Student: How can a binder cover greasy side chains while also satisfying the backbone groups and charges among them? That is the problem posed by the strands and helices of this site on a DUF1482 family protein from Enterobacterales.

The target, possibly one domain of the protein: MISMFVLVGSLCLTNQEGQNVCRPEALLTFENAELCASGMNNVINGKLSRREPALSAKEIIEKYHLRCTEAPMVTEGELQHELK

The starting nanobody: QLQLVESGGGLVQAGGSMRLSCAASGSIINRSMGWHRQAPGKQRELVAAIIIDLIYYDDSVKGRFTISRDNTKNTVYLQMNSLKVEDTAVYYCARLDRRGDIVYLYWGQGTQVTVSS

Structure prediction before any mutation:
Amino acid sequence: MISMFVLVGSLCLTNQEGQNVCRPEALLTFENAELCASGMNNVINGKLSRREPALSAKEIIEKYHLRCTEAPMVTEGELQHELK
Amino acid sequence: QLQLVESGGGLVQAGGSMRLSCAASGSIINRSMGWHRQAPGKQRELVAAIIIDLIYYDDSVKGRFTISRDNTKNTVYLQMNSLKVEDTAVYYCARLDRRGDIVYLYWGQGTQVTVSS
Repeated sequence: MISMFVLVGSLCLTNQEGQNVCRPEALLTFENAELCASGMNNVINGKLSRREPALSAKEIIEKYHLRCTEAPMVTEGELQHELK
Repeated sequence: QLQLVESGGGLVQAGGSMRLSCAASGSIINRSMGWHRQAPGKQRELVAAIIIDLIYYDDSVKGRFTISRDNTKNTVYLQMNSLKVEDTAVYYCARLDRRGDIVYLYWGQGTQVTVSS
């Protein structure tokens, strides 16, 4: 198990009672903090090749609460062990 | 057990196009799916990712590569246009899950992409 920097965001769904329930999810992983910060800026600035409705940087930050955090990561070899 | 199987790689001339596919054995809905690549002697690097309405591209491929998904087929695609020799690498499909404080990273076997001048 190694540690990586993870871009974390909140993903929100509406449950059967009409409540908005949000959970933190791992969006992207990076080798170091600098790459994670660059990746987060890439997502925030909306540098996409598609023509979909763009959210502003402020809207992305407020909707997804993007942050970089260091987290332990299980990879393909360790994955076989963890799936037992 | 989750399986990710890449296909579509091969040899292509610089300036050409190629489409990679990644078939998942389970649902990809609301999951972070992506493509990484590893050139000889280099570390594996993130190329593109898609989760719900967020899309990420590495600066080196932005404008040339397009990631997309088909949730009914549990398949993720990478359309690669205007290919350059430096795009030569093994391309891996990846999925991220977060359970508690641990991130789980699932890899496919990889598909070779070779761009010749």

Tutor: Every structure and change in binding here is computed, and none is confirmed by experiment. Numbering runs sequentially along each chain, with no antibody scheme, and all mutations are in the binder.

Student: Leu54 in CDR2 rests against target Val43 and Tyr64. What does L54I do?

Tutor: It is predicted to be tolerated. Isoleucine keeps both contacts, suggesting that either isomer suits this patch. The starting sequence remains the working design.

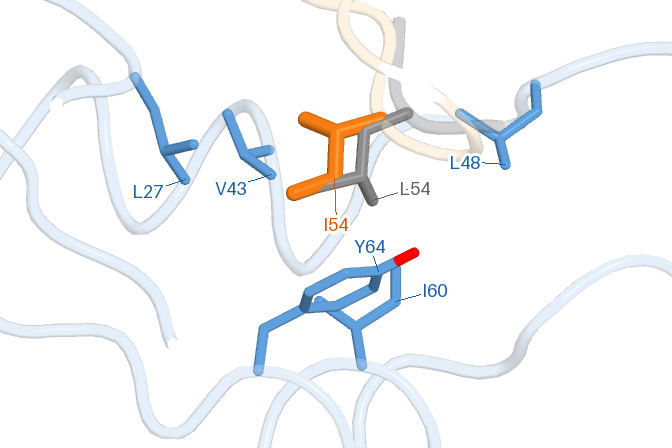
L54I near target Val43, Leu48 and Tyr64, with the old side chain gray, the new one orange and target residues blue. These views use one predicted model apiece and draw its polar contacts as dashes; the text follows the consensus of the predictions, so the two can differ.

Student: Tyr57, also in CDR2, hydrogen-bonds through its backbone to target Asn42. What about Y57L?

Tutor: Predicted binding is improved, and Y57L enters the working design. The backbone bond persists, and binder Leu96 gains contact with target Leu27, though neither clearly explains the preference for leucine.

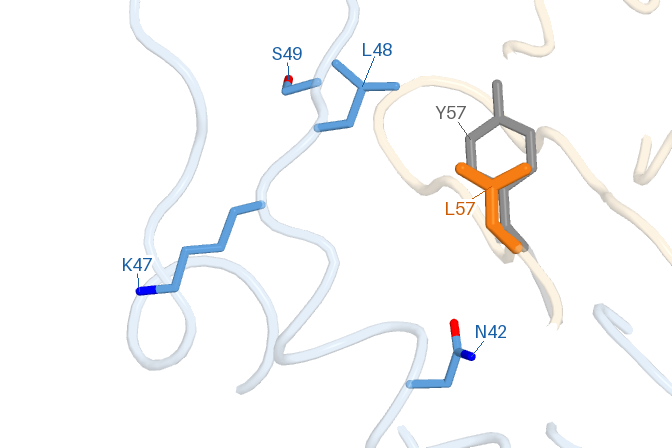
Y57L beside target Asn42, Lys47, Leu48 and Ser49.

Student: Leu96 in CDR3 lies along a target strand, touching Ala26, Leu27, Leu28 and Thr29. How does L96Y fare?

Tutor: It is predicted to be very damaging. The mutant cannot be placed reliably on the target, so crowding by the ring is only an inference.

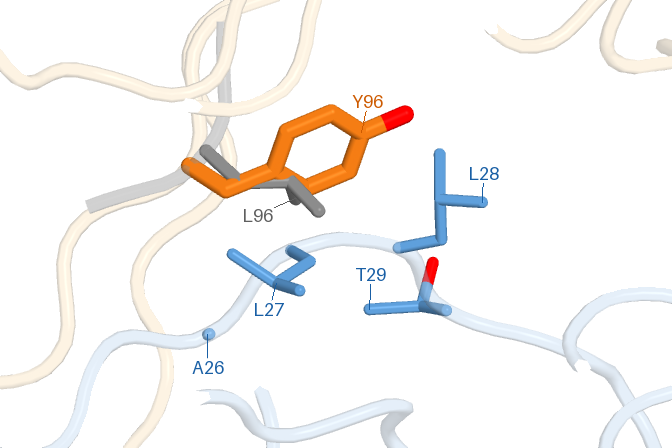
L96Y with target Ala26 through Thr29.

Student: And L96F, facing the same stretch?

Tutor: This mutant is also far less likely to bind, by the model, and its position is uncertain. Phenylalanine lacks the hydroxyl, which points to ring bulk as the shared problem.

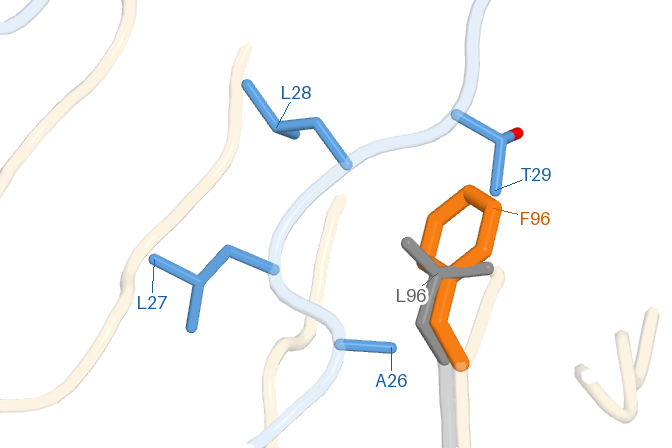
L96F with target Ala26 through Thr29.

Student: Asp101 in CDR3 only grazes target Ala71 and Pro72. Does D101S matter?

Tutor: Predicted binding is unchanged. Serine is just as peripheral, so the charge probably contributes little. The working design keeps aspartate.

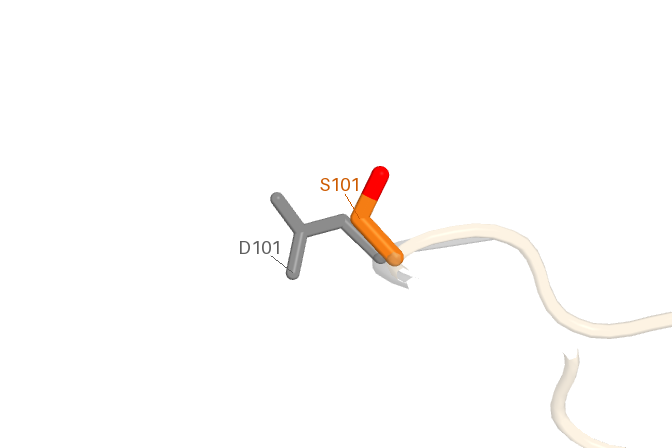
D101S, with no target residue near enough to draw.

Student: Tyr106 in CDR3 leans on target Glu76. What happens with Y106G?

Tutor: It is expected to hurt. Glycine hardly reaches Glu76, and the binder shifts. Its Asp53 loses bonds to target Lys63 and Tyr64, while its Leu54 trades target Tyr64 for Leu48. The ring may help hold the binder's orientation.

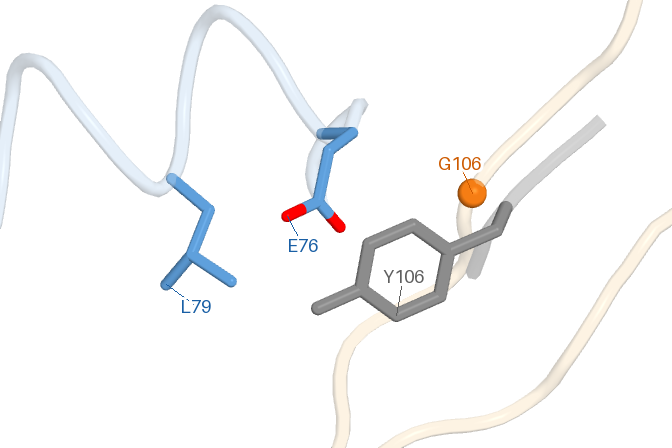
Y106G near target Glu76 and Leu79.

Student: What about L96I, where leucine covers target Ala26 through Thr29?

Tutor: That is predicted to be tolerated, though it is not carried forward. Isoleucine retains target Ala26 and Leu28, so a branched hydrocarbon of this size seems sufficient.

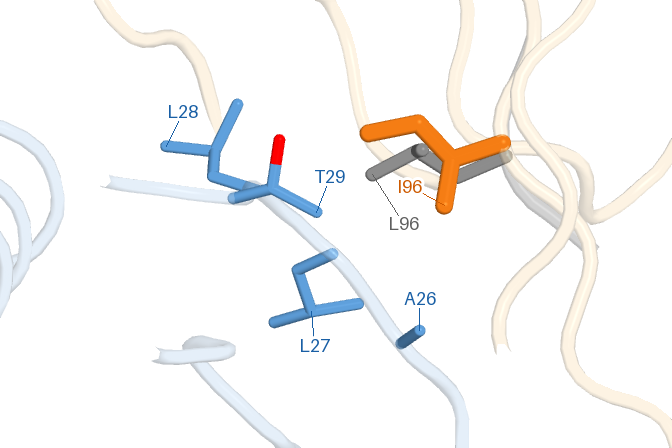
L96I against target Ala26 through Thr29.

Student: And replacing that leucine through L96M?

Tutor: The mutant is predicted to bind more weakly. Methionine touches target Leu27 through Thr29 but misses Ala26, which both leucine and isoleucine reach. Its flexible, unbranched chain may fill the space less well.

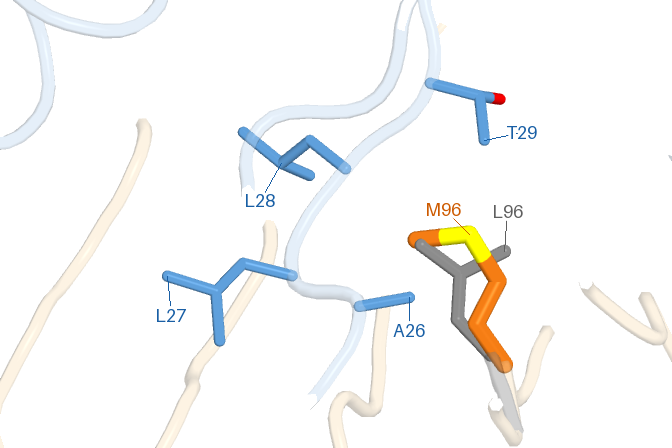
L96M against target Ala26 through Thr29.

Student: Binder Leu57 bonds to target Asn42. Val103 in CDR3 touches target Val6, Ala26 and Met73, and pairs its backbone with Pro72 and Val74. What does L57N+V103L do?

Tutor: Predicted binding is reduced. The backbone bonds survive, but Leu103 exchanges target Ala26 for Ala71, and binder Asp53 loses its salt bridge to target Lys63. Leucine may fit less neatly, although either mutation could be responsible.

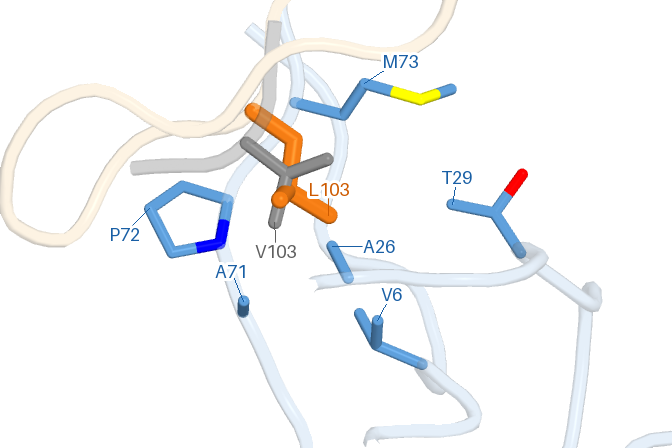
V103L among target Val6, Ala26, Ala71 and Met73.

Student: Leu105 in CDR3 contacts target Met73, with backbone bonds to Val74 and Glu76. How about L105R?

Tutor: It is predicted to be strongly advantageous and joins the working design. Arginine keeps those contacts, while binder Asp53 switches its salt bridge from target Lys63 to Lys47. Arginine's hydrocarbon stem may stand in for leucine while its charge complements target Glu76, but the contacts do not explain so large a gain.

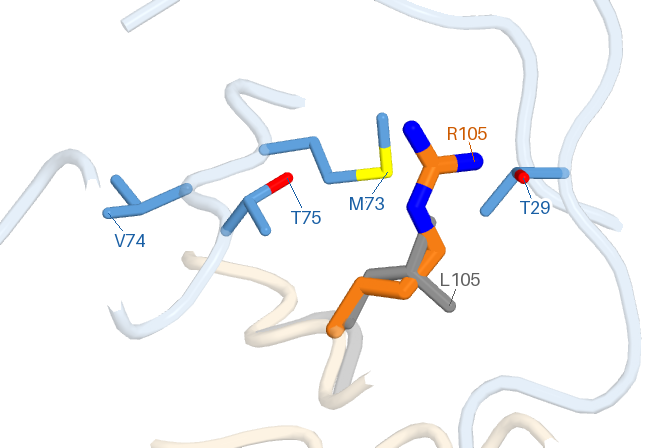
L105R beside target Thr29, Met73, Val74 and Thr75.

Student: Tyr104 in CDR3 touches target Val74 and Leu79, and binder Leu57 still bonds to target Asn42. What of L57H+Y104I?

Tutor: The pair is expected to hurt. His57 keeps the backbone bond, while Ile104 touches target Glu76 and Leu79 but leaves Val74. That loss may matter, but the two mutations' effects cannot be separated.

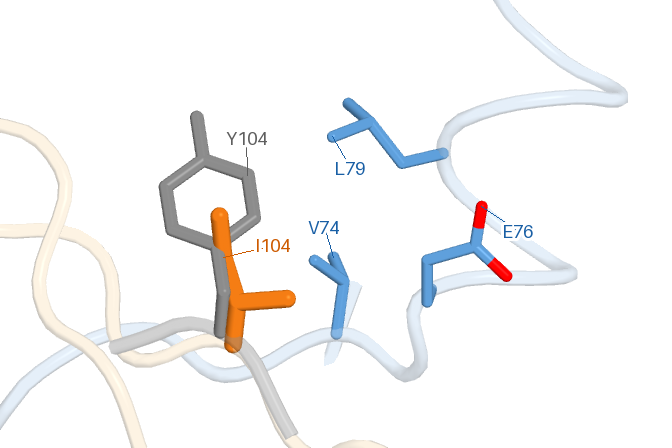
Y104I with target Val74, Glu76 and Leu79.

Student: Suppose L57Y alone restores tyrosine beside target Asn42?

Tutor: Predicted binding is reduced, in agreement with the earlier comparison, so leucine stays. The backbone bond is present either way and cannot explain the difference.

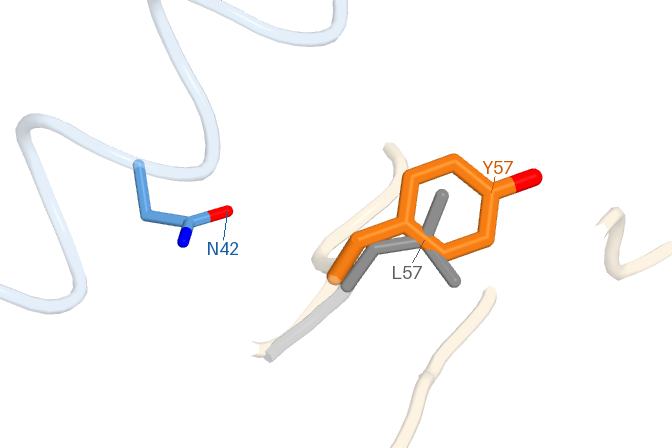
L57Y next to target Asn42.

Student: Ser32 in CDR1 sits against target Leu27 and hydrogen-bonds to its backbone. What does S32W do?

Tutor: It is predicted to be severely damaging, and no trustworthy arrangement of the complex emerges. Tryptophan removes the bonding hydroxyl and is probably too large to sit so near the strand.

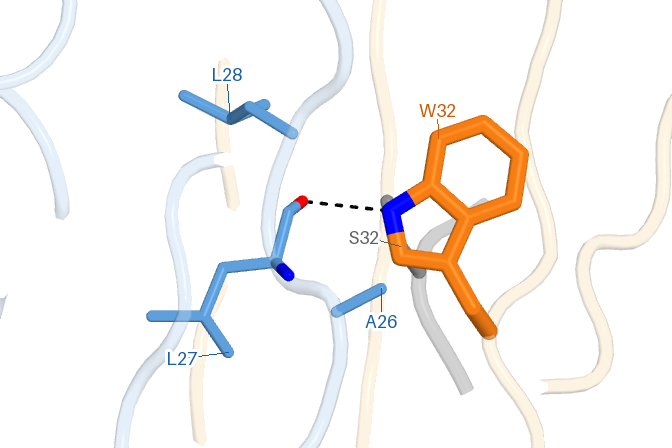
S32W with target Ala26, Leu27 and Leu28.

Student: Tyr56 in CDR2 spans target Leu28 and the helix residues Gly39, Asn42 and Val43. And Y56D?

Tutor: That mutant is less likely to bind, by the model. Aspartate touches target Leu28 and Leu48, loses those helix contacts, and the binder shifts. A short, charged group seems a poor cover for this largely nonpolar patch.

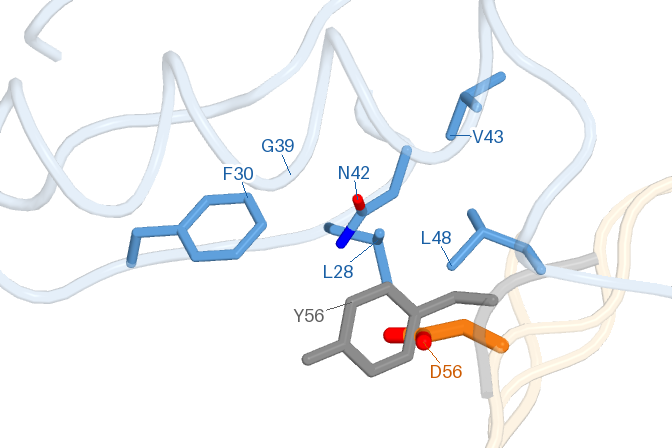
Y56D among target Leu28, Gly39, Asn42, Val43 and Leu48.

Student: Ile51 in CDR2 touches target Leu11 and Leu27, and binder Ser32 bonds to the latter. How does S32L+I51L fare?

Tutor: Predicted binding is sharply reduced, with no dependable structure to inspect. Replacing the small serine is a plausible cause, given S32W, but I51L may contribute.

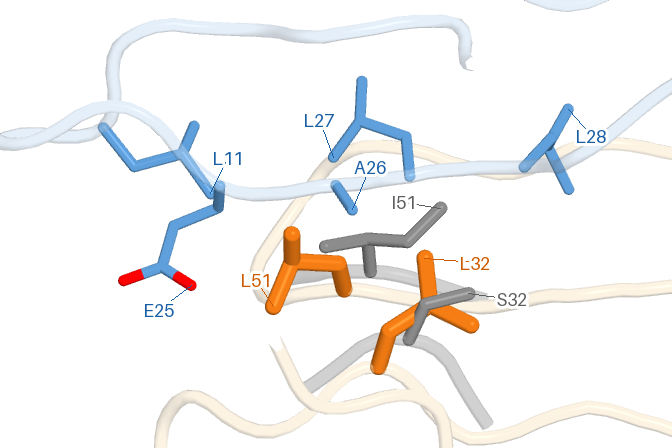
S32L+I51L near target Leu11 and Glu25 through Leu28.

Student: Binder Leu96 now touches target Ala26, Leu28 and Thr29. What about L96N?

Tutor: It is expected to hurt badly. Asparagine only skims the strand, and binder Arg31 loses its salt bridge to target Glu25 amid other rearrangements. Since asparagine is near leucine in size, this position apparently needs hydrophobic character as well as fit.

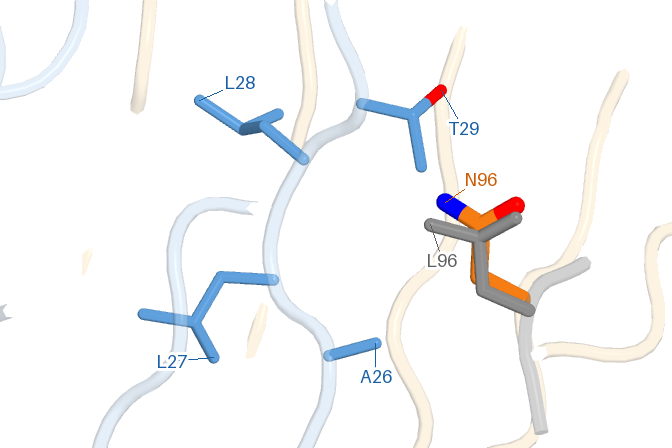
L96N alongside target Ala26 through Thr29.

Student: Arg98 in CDR3 lies over target Pro24, Glu25 and Ala26. What follows from R98Y?

Tutor: Predicted binding is about the same. Tyrosine keeps those contacts and adds target Val8, suggesting that positive charge is dispensable here. Arginine stays in the working design.

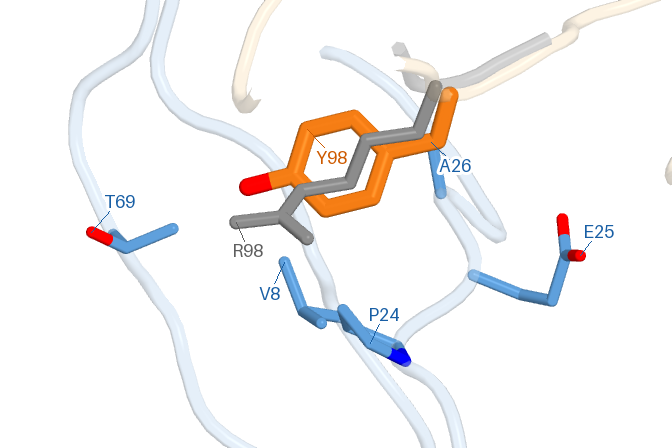
R98Y with target Val8, Pro24, Glu25 and Ala26.

Student: Arg31 in CDR1 forms a salt bridge with target Glu25, and binder Ile51 meets target Leu11 and Leu27. What does R31K+I51V do?

Tutor: The mutant is predicted to bind more tightly, and both mutations are kept. Those contacts persist, although Lys31 sits near the like charge of target Arg23 and binder Tyr56 loses target Val43. The smaller side chains may settle more easily, but the contacts give no clear reason, and neither mutation can be credited alone.

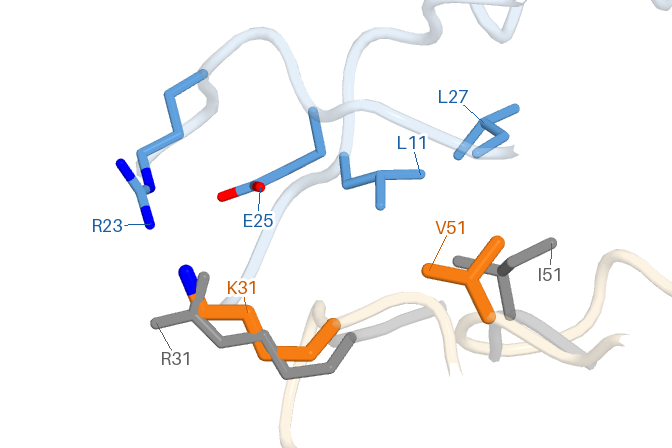
R31K+I51V near target Leu11, Arg23, Glu25 and Leu27.

Student: And V103Y, where valine nestles against target Val6, Ala26 and Met73?

Tutor: It is predicted to be highly damaging. Tyrosine keeps those contacts and the backbone bonds, and adds target Ala71. Elsewhere, however, binder Asn30 loses target Leu13, and binder Asp53 loses target Lys47 and Arg50. Accommodating the ring may strain the rest of the interface.

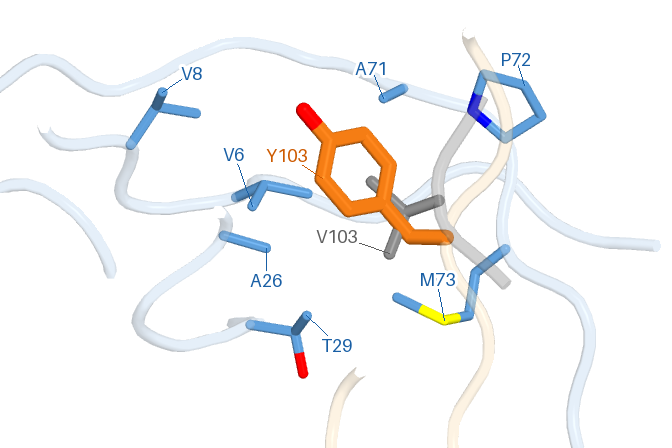
V103Y among target Val6, Ala26, Ala71 and Met73.

Student: Which design comes out best overall?

Tutor: The one carrying R31K+I51V+Y57L+L105R. It is predicted to bind far more tightly than the start, and its interface is modelled with confidence.

Its sequence: QLQLVESGGGLVQAGGSMRLSCAASGSIINKSMGWHRQAPGKQRELVAAIVIDLIYLDDSVKGRFTISRDNTKNTVYLQMNSLKVEDTAVYYCARLDRRGDIVYRYWGQGTQVTVSS

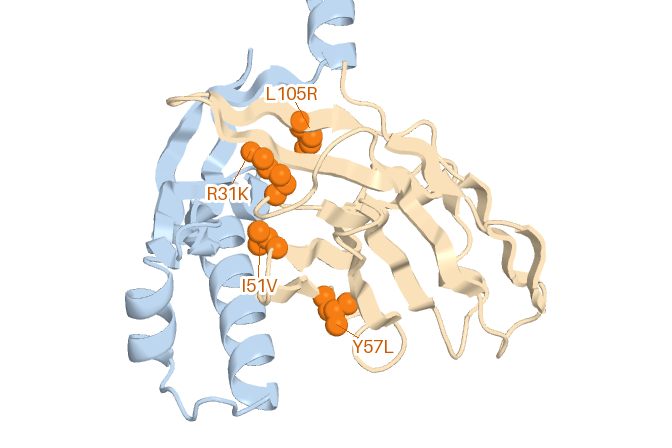
The final complex, with the target pale blue, the binder pale orange and side chains that differ from the start as orange spheres.

Student: So what does this target want from a binder?

Tutor: The predictions favor a close fit along the target strand from Ala26 to Thr29. On the binder, that means a small hydrogen-bonding serine at 32, a branched hydrophobic leucine or isoleucine at 96, and a compact valine at 103. Binder residues 103 and 105 also pair with the target's backbone around Val74, with arginine much preferred to leucine at 105.

Around that core, they favor tyrosines at binder positions 56 and 106, leucine over tyrosine at 57, and Lys31 together with Val51. Positions 54, 98 and 101 accept the substitutions tried. The changes to avoid are bulk at 32, aromatic rings at 96 or 103, methionine or a polar amide at 96, aspartate at 56 and glycine at 106.